# Editing a nanobody against a DUF4936 family protein

A lone tryptophan in a loop marks this otherwise helical site on a DUF4936 family protein from unclassified Roseateles. The binder is a 119-residue nanobody. Structures and effects on binding alike are computational predictions, and none is measured.

Target sequence: MIEIYVYYKVAPARVEALHAVLRAWPQVRLMRRDGELGELQTWMEVHTGPDAERTAAALDGLVGPFVEGSRQVERFLPVATPAP

Starting nanobody: QVQLQESGGGLVQAGGSLRLSCAASGTISDSYVSGWYRQAPGKQREWVAGIDDEDSTYYADFVKGRFTISRDNAKNTVFLQMNSLKPEDTAVYYCNRAKYGSYSSKIPWGKGTQVTVSS

Numbering is sequential along each chain and follows no antibody scheme. Each mutant is made from, and compared with, the best design so far, called the template.

At the start, the nanobody's framework W47 lies against target V21, A24, W25, L62 and F66. Framework Y37 hydrogen-bonds to the backbone of target L62, while D53 and E54 of CDR2 form salt bridges with target R54.

## D to F at position 52

With F replacing D in CDR2, the mutant is predicted to bind far more weakly and is dropped. Binder D52 only grazes target R54, yet the mutant has no reliable pose. So slight a contact does not explain the loss.

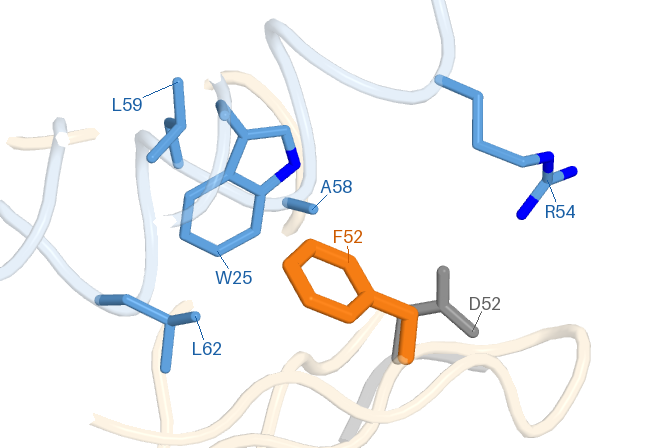
D to F at position 52, overlaid on the template's pose near target W25, R54 and A58, with the old side chain gray, the new orange and target residues blue. Only one of the repeated predictions is pictured each time, with dashes for its possible hydrogen bonds; the description keeps to bonds found in a majority of the models.

## V to F at position 33

This CDR1 edit is predicted to weaken binding greatly, so V stays. Binder V33 rests against target A58, G61 and L62, and with F the model cannot place the nanobody confidently. A ring may be too bulky this close to the helix.

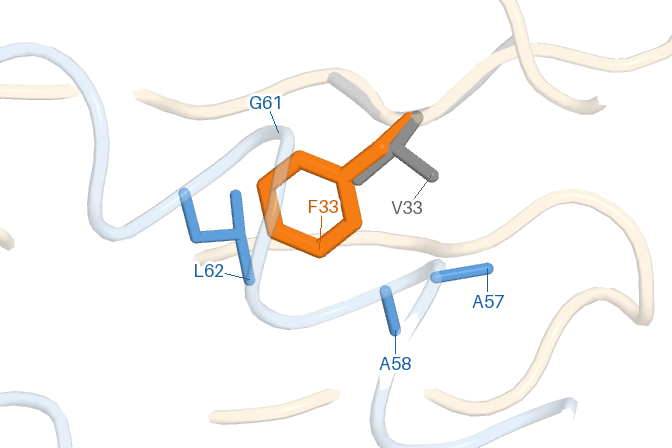
V to F at position 33, overlaid on the template's pose near target A58, G61 and L62.

## S to K at position 102 and S to V at position 105

Together these CDR3 edits are predicted to make binding much weaker, and both are discarded. Binder S102 brushes target D60, and S105 has no lasting contact. Lysine could in principle pair with that aspartate, but no dependable pose emerges, and neither edit can be singled out.

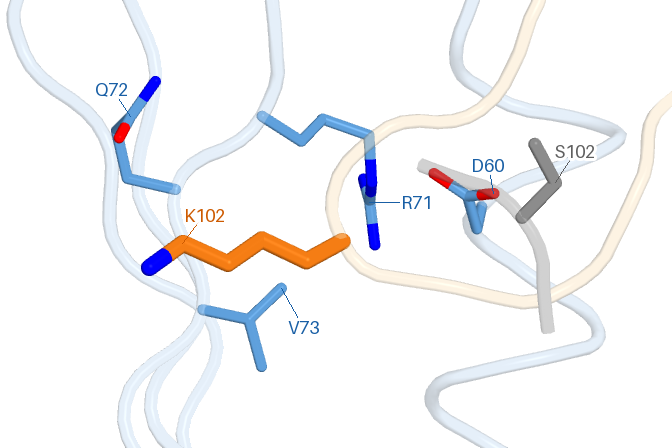
S to K at position 102, overlaid on the template's pose near target D60 and V73.

## G to L at position 35

The mutant with L in this CDR1 position is predicted to bind far more weakly, so G remains. Binder G35 just reaches target L62, and the mutant's placement is uncertain. The absence of a side chain probably leaves room that the target needs.

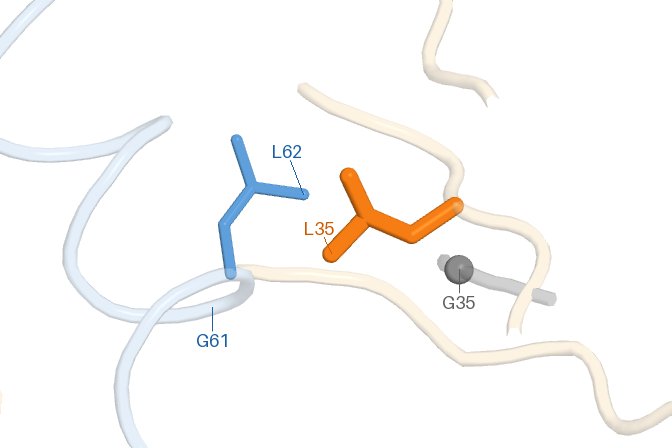
G to L at position 35, near target G61 and L62.

## D to Q at position 52 and S to P at position 105

Predicted binding is much weaker with this pair, which is set aside. Q removes a charge near target R54, while P restricts the CDR3 backbone at a position without steady contact. Either could be why no trustworthy pose results.

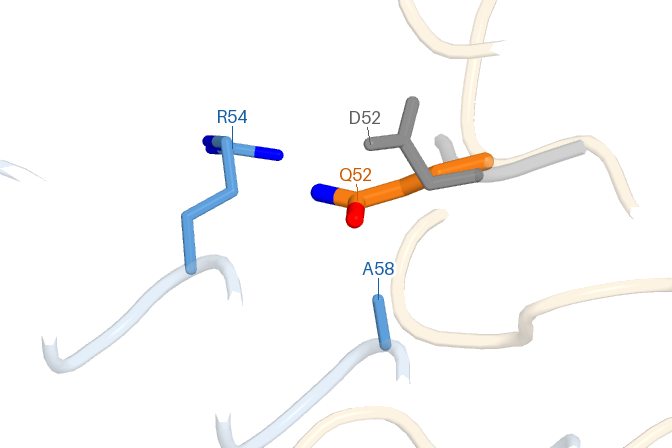
D to Q at position 52, overlaid on the template's pose near target R54 and A58.

## V to W at position 33 and Y to I at position 58

This double mutant is predicted to bind far more weakly, leaving the template unchanged. Binder V33 meets the helix around target G61, and CDR2's Y58 leans on target W25; the mutant has no credible pose. Since F alone is poorly tolerated at 33, the larger W may suffice to explain this.

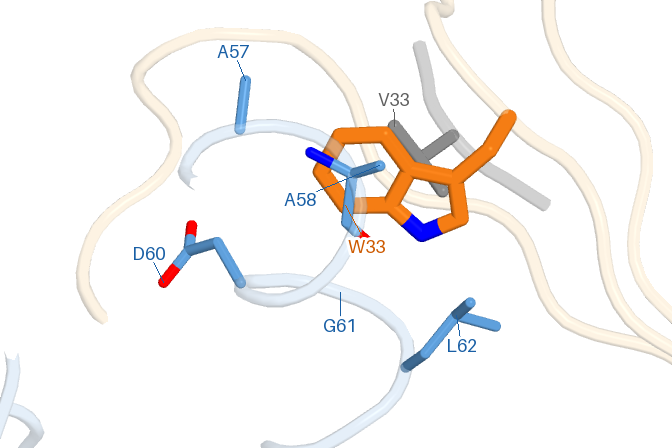
V to W at position 33, near target A58, G61 and L62.

## Y to K at position 58 and S to N at position 102

With K and N in place, the mutant is predicted to bind more tightly and becomes the template. Binder K58 keeps the contact with target W25, adds packing against A24 and hydrogen-bonds to that alanine's backbone. Lysine suits such a spot, with a nonpolar stem to lie along a ring and an amine to reach a carbonyl. Binder N102, like the serine, only skims target D60. The contacts point toward K58, but the edits are not tested apart.

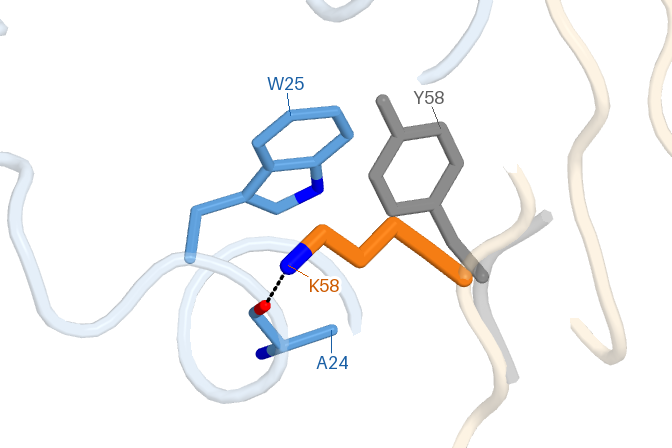
Y to K at position 58, near target A24 and W25.

## K to V at position 58 and Y to K at position 103

Much weaker binding is predicted for this pair, and neither edit is kept. V lacks the amine that binder K58 offers target A24, and K removes the CDR3 ring lying on target D60. With no reliable pose, their effects cannot be separated.

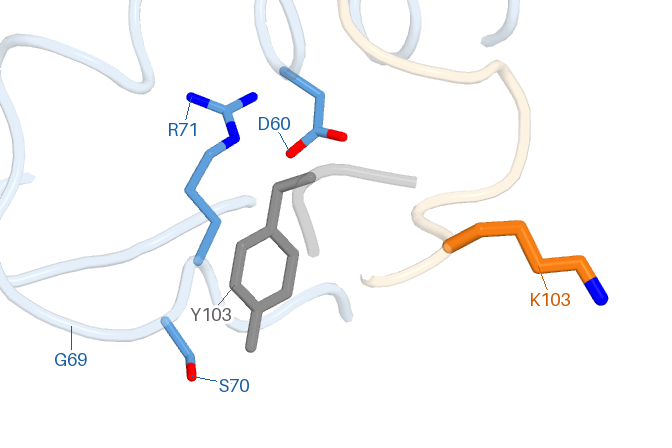
Y to K at position 103, overlaid on the template's pose near target D60 and R71.

## D to F at position 52, with K58 and N102

On this template, the F mutant is predicted to bind more tightly and is carried forward. Binder D52 here forms a salt bridge with target R54, whereas F52 nestles against target W25 and A58. Binder E54 also loses its contacts with target R54, while binder S56 gains a hydrogen bond to it.

Covering nonpolar surface apparently outweighs the lost charge pairs. The same edit has the opposite effect in the starting design, so its value depends on context. Perhaps replacing binder Y58 frees room beside target W25.

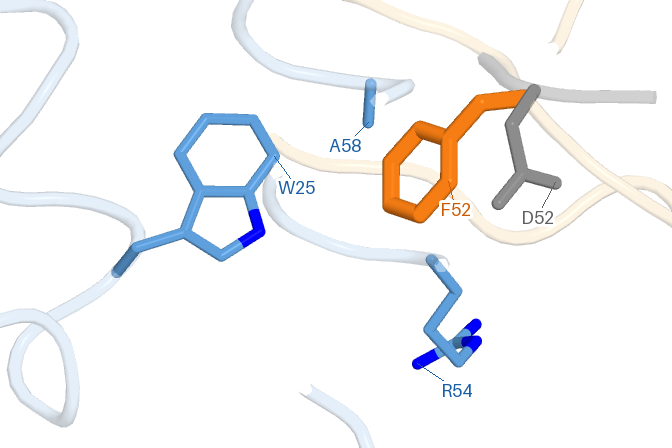
D to F at position 52, near target W25, R54 and A58.

## F to S at position 52 and K to R at position 58

The mutant carrying both is predicted to bind far more weakly and is dropped. Both template residues touch target W25, and without them the pose is unresolved. S is probably too small to stand in for the ring, but R, which keeps the positive charge, cannot be judged separately.

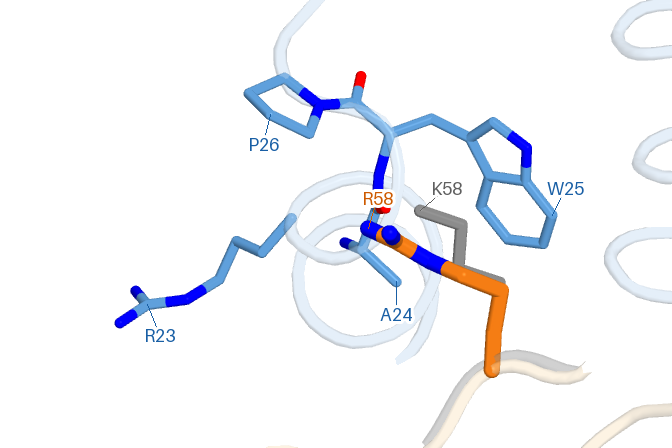
K to R at position 58, overlaid on the template's pose near target A24 and W25.

## A to S at position 98

This small CDR3 edit is predicted to tighten binding and enters the template. Both A and S make only glancing contact with target G61, but the surrounding loop engages more closely. Binder G101 gains a backbone-to-backbone hydrogen bond with target A57, the backbone of binder N102 bonds to target D60, and binder Y103 settles against target G61. The hydroxyl may act indirectly, by favoring a loop shape that fits the helix.

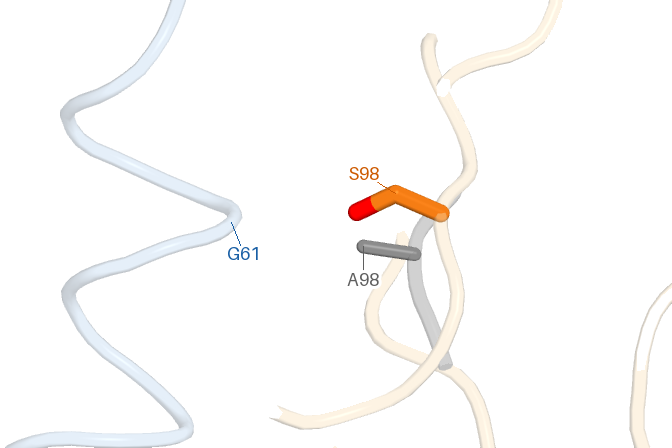
A to S at position 98, near target G61.

## F to D at position 52

Restoring D is predicted to make binding far weaker, so F stays. The salt bridge from binder 52 to target R54 returns at the cost of packing on target W25 and A58. The nanobody shifts: its W47 reaches target W25, but its D53 loses target R54, and its N96 and Y100 lose hydrogen bonds to the target backbone. In this context the ring seems to steady the whole arrangement.

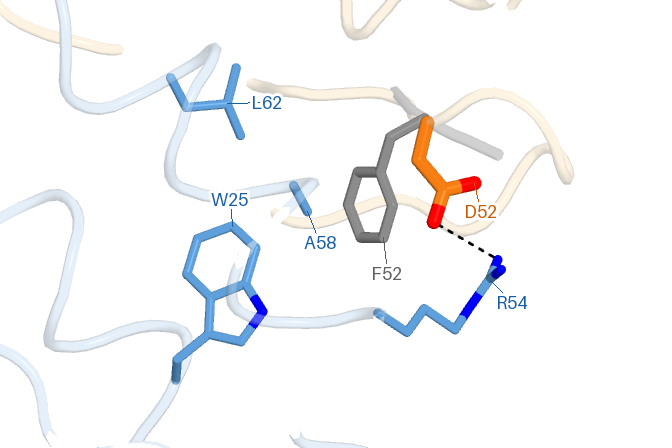
F to D at position 52, near target W25, R54 and A58.

## Y to L at position 103

The L mutant is predicted to bind much more weakly and is not retained. Binder Y103 spreads across target D60, G61, G64 and P65, and its backbone hydrogen-bonds to D60. With L, no convincing pose is found. Glycines leave a flat patch on a helix, which a ring probably covers better than a branched chain.

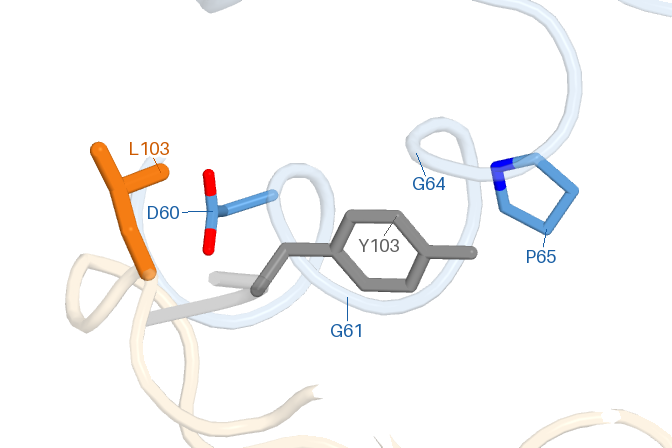
Y to L at position 103, overlaid on the template's pose near target D60, G61, G64 and P65.

## N to D at position 102

With D, the mutant is predicted to bind about as tightly as the template, which keeps N. Both residues hydrogen-bond to target D60 through their own backbone, which may explain why the added negative charge matters little.

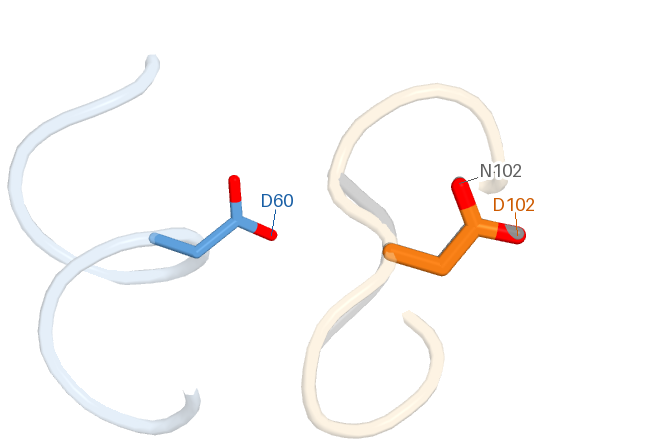
N to D at position 102, near target D60.

## S to A at position 98 and G to M at position 101

These CDR3 edits are predicted to weaken binding and are discarded. Binder A98 still grazes target G61, but M101 lacks the glycine's backbone bond with target A57. Binder Y100 and N102 also lose hydrogen bonds, and new packing by binder V33, W47 and D53 apparently fails to compensate. Undoing the helpful serine could account for the decline, so M is not necessarily responsible.

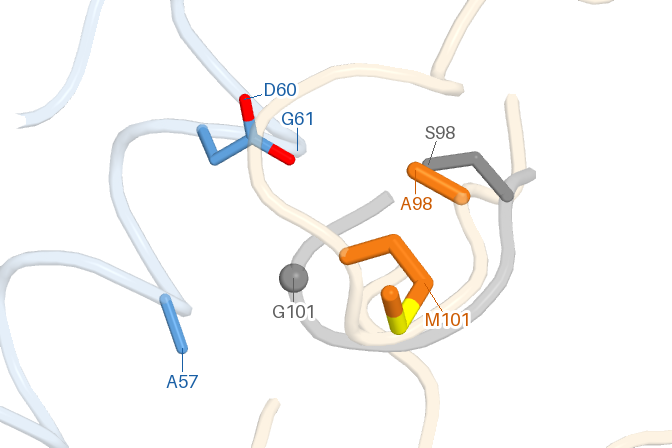
S to A at position 98 and G to M at position 101, near target A57, D60 and G61.

## Y to V at position 103

Far weaker binding is predicted with V, so Y remains. Binder V103 makes only faint contact with target D60 and V73. Binder N96, Y100 and G101 lose their hydrogen bonds to the target backbone, although binder W47 gains contact with target W25. As with L, the result suggests that the ring helps seat CDR3.

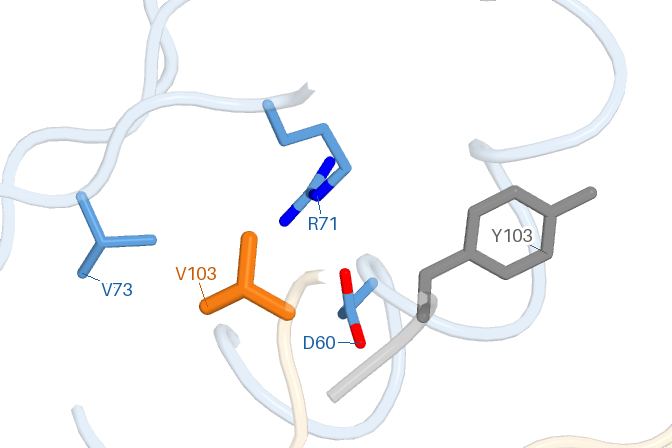
Y to V at position 103, near target D60 and V73, with the template overlaid on the new pose.

## G to L at position 50

The mutant with L in this CDR2 position is predicted to bind far more weakly and is dropped. Binder G50 scarcely reaches target L62, whereas L50 presses against target W25 and L62. The pose moves: binder V33 slides from target G61 and L62 to A57, and binder Y37 trades its hydrogen bond to target L62 for packing. The leucine seems to act as a wedge, adding contact while displacing its neighbors.

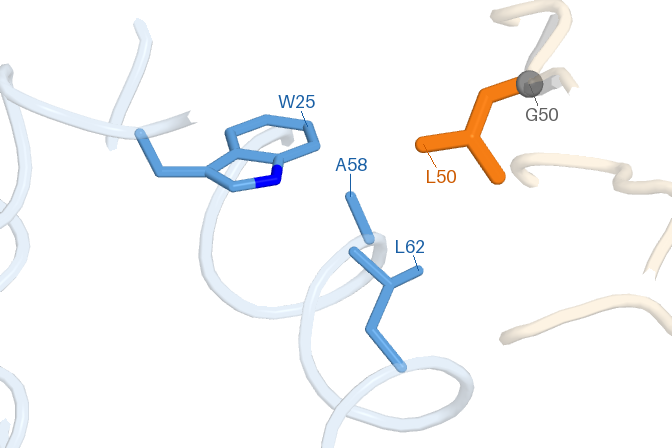
G to L at position 50, near target W25 and L62, with the template overlaid on the new pose.

## The final design

The best design carries D to F at position 52, Y to K at position 58, A to S at position 98 and S to N at position 102. It has a confidently modelled interface and is predicted to bind far more tightly than the start.

Final nanobody: QVQLQESGGGLVQAGGSLRLSCAASGTISDSYVSGWYRQAPGKQREWVAGIFDEDSTKYADFVKGRFTISRDNAKNTVFLQMNSLKPEDTAVYYCNRSKYGNYSSKIPWGKGTQVTVSS

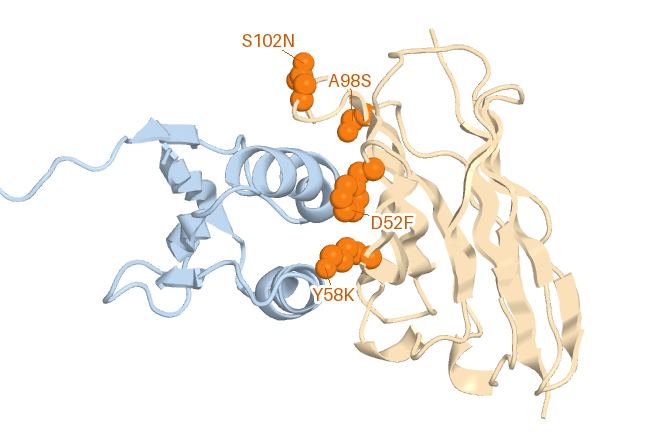
The final complex, with the target pale blue, the binder pale orange and side chains that differ from the start as orange spheres.

## What this target wants from a binder

Around target W25, the predictions favor an aromatic ring at binder 52 together with a long, amine-tipped K58 that reaches the backbone of target A24. The ring helps only in designs already carrying K58 and N102.

Along the helix from target R54 to P65, they favor a closely seated CDR3, with a small polar S98, backbone hydrogen bonding through G101, and the flat ring of Y103. Binder 102 accepts N or D.

The modelled interface also rests on binder Y37, W47 and W109 covering nonpolar surface, and on binder D53 and D61 pairing with target R54 and R23. These positions are not varied, so their preferences are untested.

The predictions disfavor large rings at binder 33, leucine in place of glycine at 35 or 50, branched aliphatic residues at 103, and giving up the established F52 for a salt bridge.